Designing a minibinder against bacterial ribonuclease H

The binder covers a helical stretch of ribonuclease H, where aromatic and charged side chains lie together, and a neighboring loop. The target is an enzyme that cuts the RNA strand of RNA–DNA hybrids, and the binder is a 79-residue miniprotein. Every structure here, and every gain, loss or tie in binding, is estimated by computation, not measured.

Target sequence: MLIKQMQMRIVEENGVNYRLLISDGQTQADLIFNIESKELIISGDHDLSQFLSDNEFQLRRLLHNKRPDSYYVGFQLKFSMVDGKDIAAFNNRDNLVVKDHGRISVISRTEKNNLSEVYTDGSYDEKDQQGAYSILKKDLEGHYEAHEFTSALMDSSSIELQAVIKALEIYPGDLRIMTDSQYVRKGITEWMVHWKLNDWYTANGTKAKNVDQWLKLEQLCEGRRVEFGYVKAHNHHFENEYCDFLAREKREAMKLKT

Starting binder: MTEEQLKNLRKVALVIVMDYVERGESPEELKLDVEQLLGDLSEDILNKMIGLKKYVGKSFDEIEKKVDELVEEIKKENE

A model of the two together, with the target as the first chain:
């Protein structure tokens, strides 16, 4: 699948009409978007304008998901699209300064470092008892490497944790694991300390779930720097949406074989 | 339930409720914390715990008293 990486800039405001410049690094397309009527005009006679026109549906969805009060001159973010698929979203932020109508809103990452980012996601269909998970590495140059796996695990939480474990197995160096799983986030940041103090039992006396997976995770983190970053689910981040897509496609491919 | 188990249950329940009330956690986050740290609770007790959101801005002593009441209900359901 072809991922097209681009940058959007809002350069002009005329009432509710906004002039957008979209660049792929070689060519720049000129667009006009009306935040009220949702009219979109794509100008230019070049390959980029044709690509945007051919993929207008997902481009419109990206623009619609951007709140009207977040349209202002000086807006600038990277975004990505998958050619011929309903996937278009702003990339996870790169610490861009975002102005909001004369206020300065600073969105910064917690740490700027040389850690590779690896996105993980799981997909489980309880009716078919079929699961899959995906791993998406973003290198320091912004290129993507993807892996998809089937899973015999029988619930979403266990599959999401397995995706993290697999990412740590595939990539042995220092890295940042990005997940939208509250189960994984809370397990790492809150629950493990309590479980370990209570011999892996809940306070009400039941055994904690997935203990073998949690122990494996700890083992894989030994001797290296592993950071955990959390993205909000369904918040229109390309890397998370693409990772979710890959996991769902892998699960659906299992149905065609069986 | 032993006296030591009850002390731990109370301690964990209080941590969960304080995170929920003070850090603005969602009911879904609360449900996860309960399931993973306390264990399964009845829907009645879980709903009462979710309702403690109305205690945002109340003193620690007032919140702790409500948590103690819930812990007693959990104890009774386990008997």
């Amino acid at each position: 699948m072809l991922i097209k990486q681009m940058q959007m800039r809002i350069v002009e405001e005329n009432g509710v009409n906004y002039r957008l410049l979209i660049s792929d690094g070689q060519t720049q397309a000129d667009l006009i978007f009306n935040i009220e009527s949702k009219e979109l005009i794509i100008s230019g006679d070049h390959d980029l304008s044709q690509f945007l026109s051919d993929n207008e549906f997902q481009l419109r969805r990206l623009l619609h998901n951007k709140r009207p009060d977040s349209y202002y001159v000086g807006f600038q973010l990277k975004f990505s699209m998958v050619d011929g698929k309903d996937i278009a979203a702003f990339n996870n932020r790169d610490n861009l300064v975002v102005k909001d109508h004369g206020r300065i809103s600073v969105i910064s990452r917690t740490e700027k470092n040389n850690l590779s980012e690896v996105y993980t996601d799981g997909s489980y269909d309880e009716k078919d008892q079929q699961g899959a998970y995906s791993i998406l590495k973003k290198d320091l140059e912004g290129h993507y490497e993807a892996h998809e796996f089937t899973s015999a695990l029988m619930d979403s939480s266990s599959i999401e944790l397995q995706a993290v474990i697999k990412a740590l197995e595939i990539y042995p160096g220092d890295l940042r694991i990005m997940t939208d799983s509250q189960y994984v986030r809370k397990g790492i940041t809150e629950w493990m300390v309590h479980w370990k103090l209570n011999d892996w039992y809940t306070a009400n006396g039941t055994k904690a779930k997935n203990v073998d997976q949690w122990l494996k995770l700890e083992q894989l983190c030994e001797g290296r720097r592993v950071e955990f970053g959390y993205v909000k689910a369904h918040n229109h981040h390309f890397e998370n949406e693409y990772c979710d897509f890959l996991a769902r496609e892998k699960r659906e491919a299992m149905k065609l074989k069986t | 339930m032993t006296e030591e188990q009850l002390k731990n249950l109370r301690k964990v329940a209080l941590v969960i409720v304080m995170d929920y009330v003070e850090r603005g956690e969602s009911p879904e986050e609360l449900k996860l914390d309960v399931e993973q740290l306390l264990g399964d609770l009845s829907e009645d007790i879980l709903n009462k715990m979710i309702g403690l959101k109305k205690y945002v801005g109340k003193s620690f002593d007032e919140i702790e008293k409500k948590v103690d009441e819930l812990v007693e209900e959990i104890k009774k359901e386990n008997e």

Each mutant is made from, and compared with, the current lead, which is initially the starting binder. Substitutions are always in the binder.

1. What happens with Glu25 to Arg, in a loop, and Asp33 to Glu, in helix 2? Predicted binding is essentially unchanged, so the starting binder remains the lead. Arg25 gives up the salt bridge to target Lys186, but also ends an unfavorable approach to target Glu190. Glu33 keeps the aspartate's salt bridge to Lys186 and hydrogen bond to target Trp191, and now rests against that ring. The binder shifts and its Glu29 loses a salt bridge to target Arg185, so gains and losses may cancel.

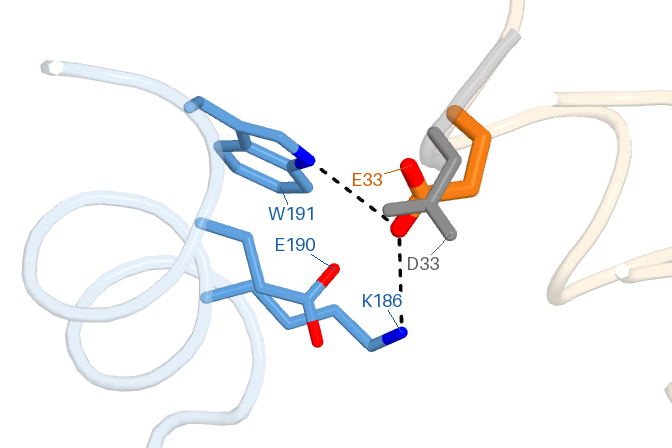
Asp33 to Glu beside target Lys186, Glu190 and Trp191, with the old side chain gray, the new one orange and target residues blue. Throughout, dashed lines are the polar contacts of just the one model drawn; only those that persist from model to model count as bonds in the text.

2. How does the binder fare with Glu29 to Arg and Glu35 to Met, both in helix 2? Predicted binding is greatly reduced, and the mutant is discarded. The glutamates paired with target Arg185 and Lys209, respectively, and the mutant cannot be placed reliably. Arginine might repel Arg185 and methionine cannot form a salt bridge, but their effects cannot be separated.

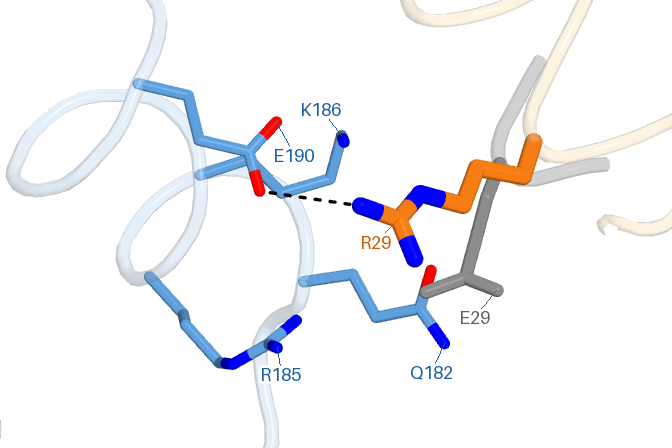
Glu29 to Arg near target Gln182, Arg185, Lys186 and Glu190.

3. What about Leu32 to Tyr with Asp33 to Lys, also in helix 2? This pair sharply reduces predicted binding and is dropped. Leu32 lay against target Trp191, while Asp33 bonded to both Trp191 and Lys186. No dependable arrangement emerges for the mutant. A positive charge facing Lys186 is one plausible cause, and the bulk of tyrosine is another.

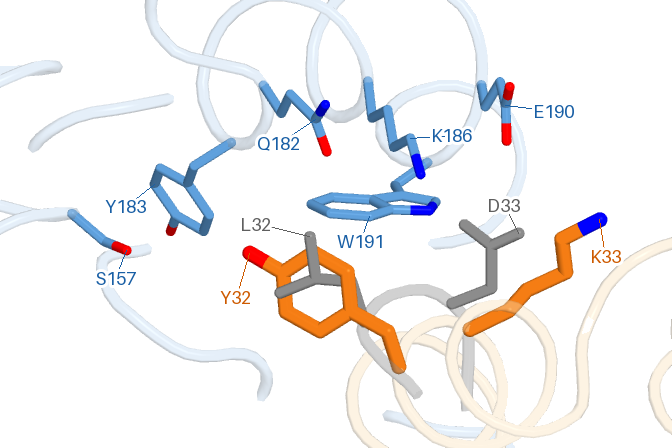
Leu32 to Tyr and Asp33 to Lys near target Tyr183, Lys186, Glu190 and Trp191.

4. What does Leu37 to Val do at the end of helix 2? It leaves predicted binding about the same, and leucine stays. Like leucine, valine touches target Trp191 and His194 and makes a main-chain hydrogen bond with target Ala203. In a shifted pose it also reaches target Trp195. The site seems to accept either aliphatic side chain.

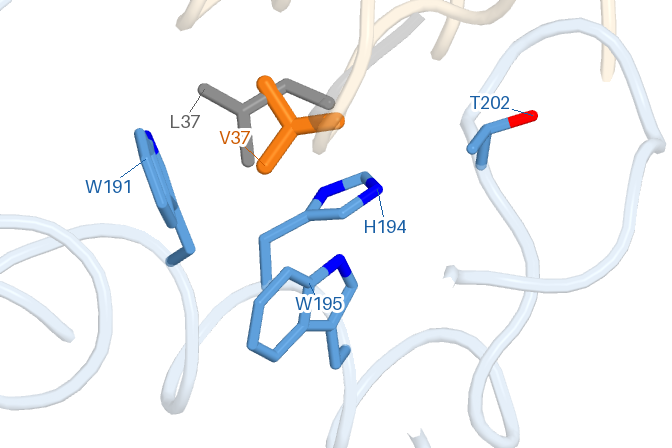
Leu37 to Val among target Trp191, His194, Trp195 and Thr202, with the old binder overlaid on the new pose.

5. What follows from Glu35 to Trp alone? Predicted binding is reduced, so the lead stands. The salt bridge to target Lys209 disappears, the binder moves, and the large ring only grazes target Thr202. Tryptophan apparently finds no pocket to make up for the lost charge pair.

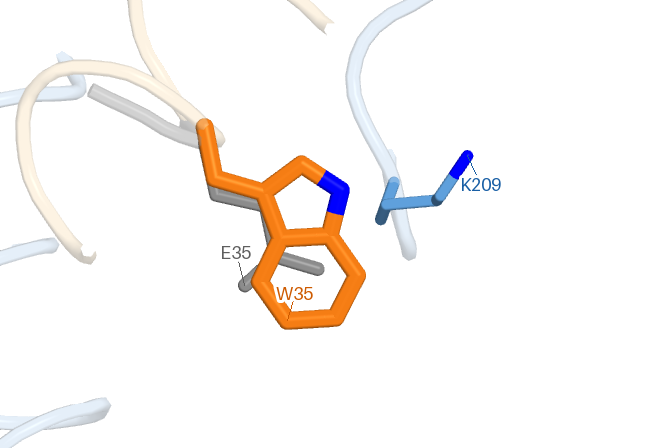
Glu35 to Trp beside target Lys209.

6. And Leu32 to Met alone? Predicted binding is improved, and this mutant becomes the current lead. Leucine touched only target Trp191, whereas methionine also reaches target Gln182 and Tyr183. Its longer, flexible, nonpolar side chain probably fits this partly aromatic surface more fully.

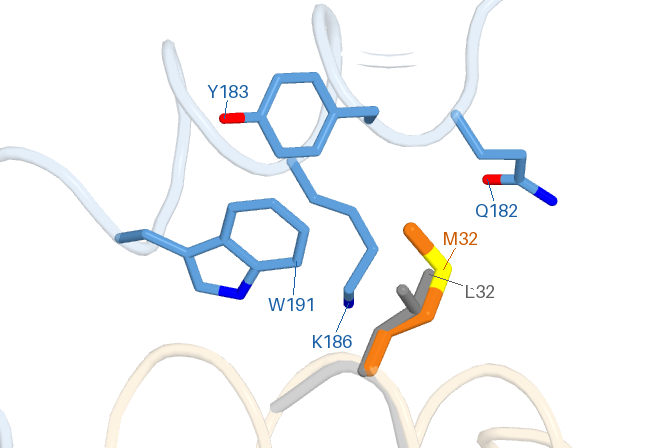
Leu32 to Met near target Gln182, Tyr183, Lys186 and Trp191, with the old binder overlaid on the new pose.

7. What comes of Val15 to Glu in helix 1 with Glu73 to Ile in helix 4? The pair improves predicted binding, and both substitutions are carried forward. Val15 sat against target Arg61 and His194, while Glu15 only brushes His194. Position 73 has no lasting contact with the target before or after. These contacts do not explain the gain, and neither substitution can be credited alone.

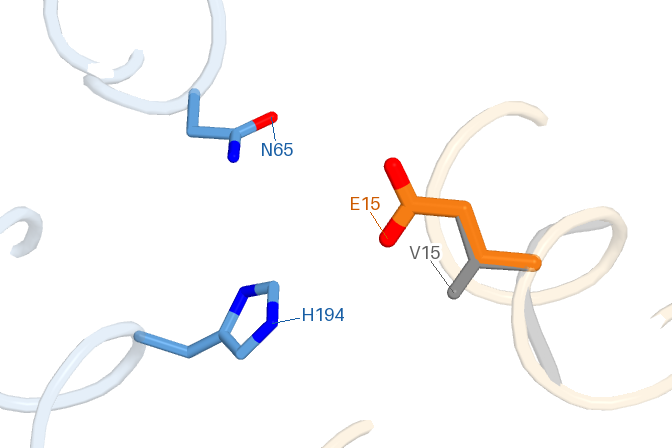
Val15 to Glu near target Asn65 and His194, with the old binder overlaid on the new pose.

8. How does Leu37 to Pro affect the current lead? Predicted binding is severely reduced, and leucine is retained. Its contacts with target Trp191, His194 and Ala203 give way to an uncertain placement. Because valine was tolerated, the likely trouble is the backbone: proline lacks an amide hydrogen and could distort the helix end where it meets the target loop.

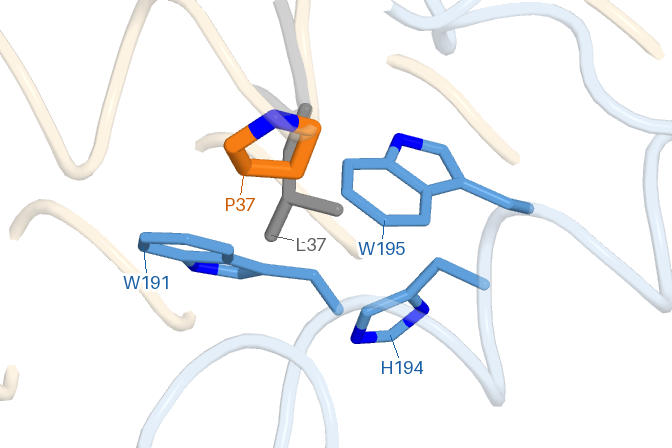
Leu37 to Pro among target Trp191, His194 and Trp195.

9. What if Glu15 to Val, a reversion, accompanies Gln36 to Met in helix 2? The result is reduced predicted binding, and neither is kept. Val15 touches target Arg61 in place of His194. Met36 retains glutamine's contacts with target Trp191 and Trp195, including a backbone hydrogen bond with the latter, and adds target Tyr183. The contacts give no clear reason for the loss, which could come from either position.

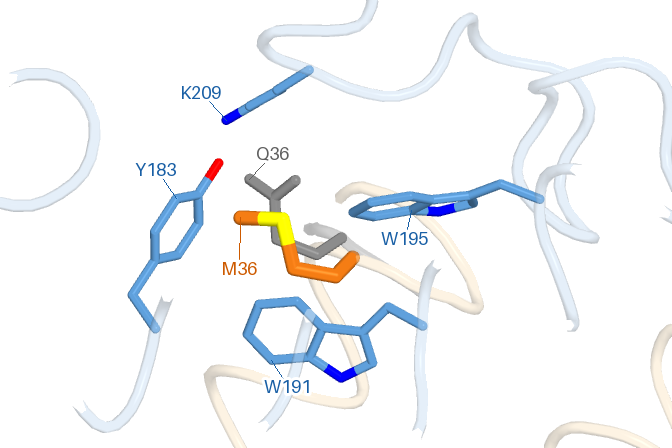
Gln36 to Met near target Tyr183, Trp191, Trp195 and Lys209.

10. What is the effect of Asp19 to Asn in helix 1 with Leu41 to Val in a loop? Predicted binding is improved, making this the current lead. Asp19 had no persistent contact in the previous lead, and Asn19 lightly touches target Glu190. Val41 loses leucine's faint contact with target Asn204, while binder Asp40 gains a backbone hydrogen bond with that residue. Removing negative charge near Glu190 may help, as may a resettled loop.

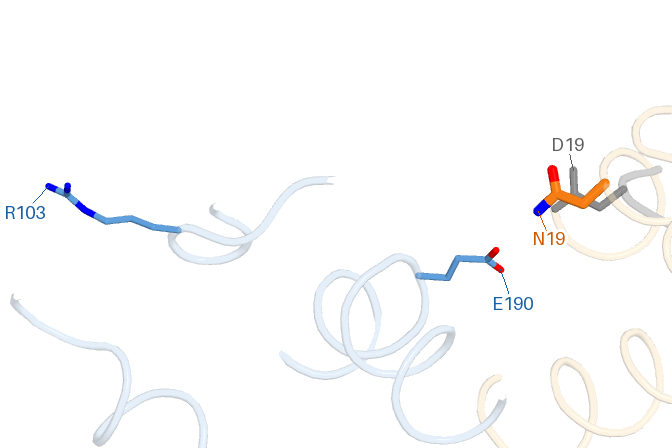
Asp19 to Asn near target Arg103 and Glu190.

11. How do Asn8 to Glu in helix 1 and Gln36 to Glu perform together? They reduce predicted binding and are set aside. Asn8 skimmed target Asn198 and Ala203, and Glu8 presses against Ala203. Glu36 keeps glutamine's contacts, but binder Leu38 loses its backbone hydrogen bond with target Thr202. That loss, or placing charge against two tryptophans, may be the cost.

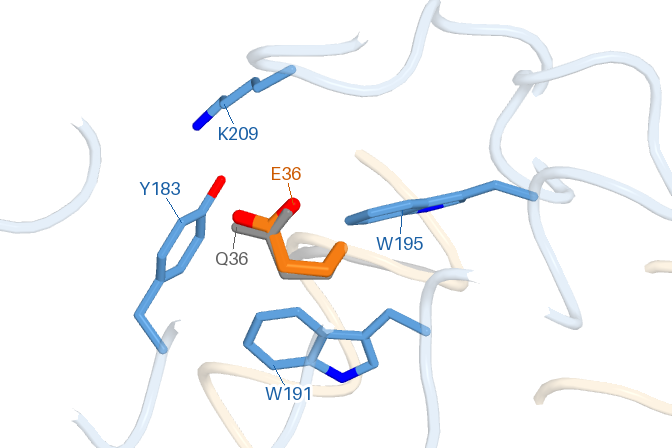
Gln36 to Glu near target Tyr183, Trp191, Trp195 and Lys209, with the old binder overlaid on the new pose.

12. What results from Leu9 to Val in helix 1 with Asp33 to Glu? Predicted binding holds about level, and the lead stays. Val9 keeps leucine's contact with target Ala203 and adds Asn204. Glu33 preserves the aspartate's bonds and adds a salt bridge to target Arg103. Possibly offsetting this, binder Glu29 parts from target Arg185, and binder Met32 from target Gln182.

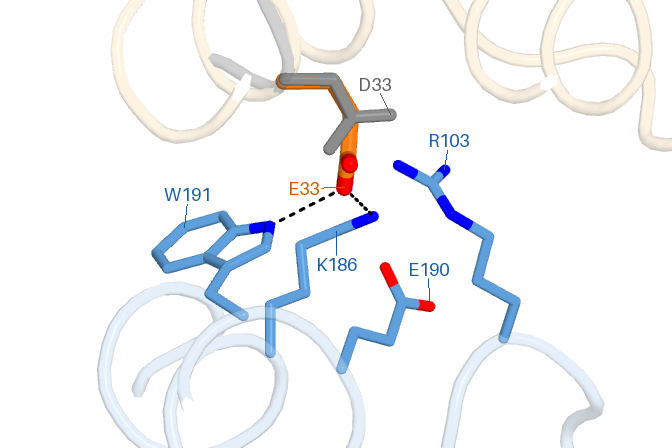
Asp33 to Glu near target Arg103, Lys186, Glu190 and Trp191.

13. What about Glu15 to Asp with Gly39 to Lys, in the loop after helix 2? Predicted binding is reduced by a wide margin, so both are rejected. In the current lead Glu15 hydrogen-bonds to target His194, which the shorter aspartate only rests against. Gly39 grazed target Thr202 and Thr206, whereas Lys39 lies against Thr206 and makes a backbone hydrogen bond with Asn204. Binder Leu38 and Asp40 lose their original backbone bonds to that loop, though Leu38 forms a different one with Asn204. Glycine may permit a turn that lysine disfavors, but Asp15 could also contribute.

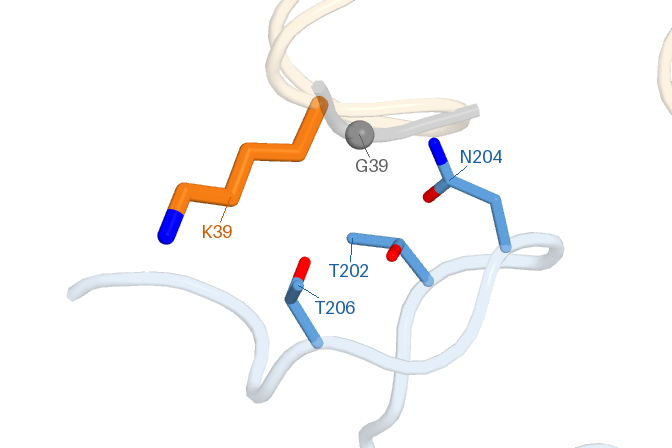
Gly39 to Lys beside target Thr202, Asn204 and Thr206.

14. What happens with Asp33 to Trp and, in helix 4, Ile74 to Ser? Predicted binding is reduced, and the lead is retained. Trp33 leans on target Glu190 and Trp191 but lacks the aspartate's salt bridge and hydrogen bond. Binder Glu29 switches from target Arg185 to Lys186. Ser74 loses isoleucine's slight contact with target Asn204, and binder Asn78 loses its hydrogen bond there. Added bulk seems a poor trade for these polar bonds.

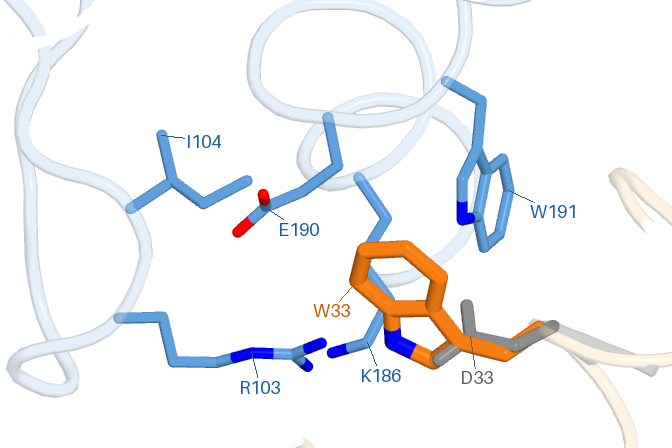
Asp33 to Trp near target Arg103, Lys186, Glu190 and Trp191, with the old binder overlaid on the new pose.

15. How do Glu35 to Ala and Gln36 to Ile fare? Together they greatly reduce predicted binding and are not adopted. Glu35 only brushed target Thr202 and Lys209 in this lead, while Gln36 lay against Trp191 and Trp195. The mutant has no trustworthy placement. Branched isoleucine may fit poorly against the rings, although alanine could share the blame.

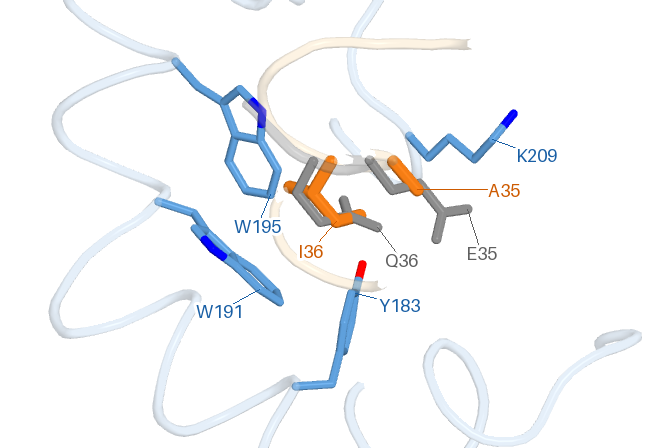
Glu35 to Ala and Gln36 to Ile near target Tyr183, Trp191, Trp195 and Lys209.

The best design overall is mutant 10, which carries Val15 to Glu, Asp19 to Asn, Leu32 to Met, Leu41 to Val and Glu73 to Ile. Its interface is modelled with confidence, and its predicted binding is greatly improved over the start.

Final binder: MTEEQLKNLRKVALEIVMNYVERGESPEELKMDVEQLLGDVSEDILNKMIGLKKYVGKSFDEIEKKVDELVEIIKKENE

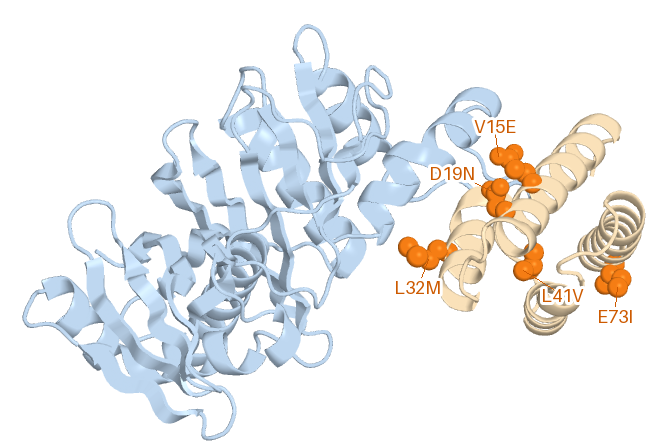
The final complex, with the target pale blue, the binder pale orange and the side chains that differ from the start as orange spheres.

The predictions favor a binder whose helix 2 covers target Tyr183, Trp191, His194 and Trp195, using flexible methionine at position 32, glutamine at 36 and leucine or valine at 37. Only Met32 improves predicted binding in isolation. They also favor an acid at 33, facing target Lys186 and Trp191, and keeping Glu35. The salt bridges from binder Glu25 and Glu29 appear more expendable.

At the target's loop, the favored design places Leu9 and Val12 against Ala203, and backbone hydrogen bonds link binder residues 37, 38 and 40 to target residues 202 to 204. Glu15 near target His194, neutral Asn19 near target Glu190 and Gly39 in the binder's loop are worth keeping, though the evidence comes from paired substitutions. The predictions argue against proline at 37 and tryptophan at 35 and, less certainly, against positive charge at 29 or 33, aromatic bulk at 32 or 33, and replacing Gln36.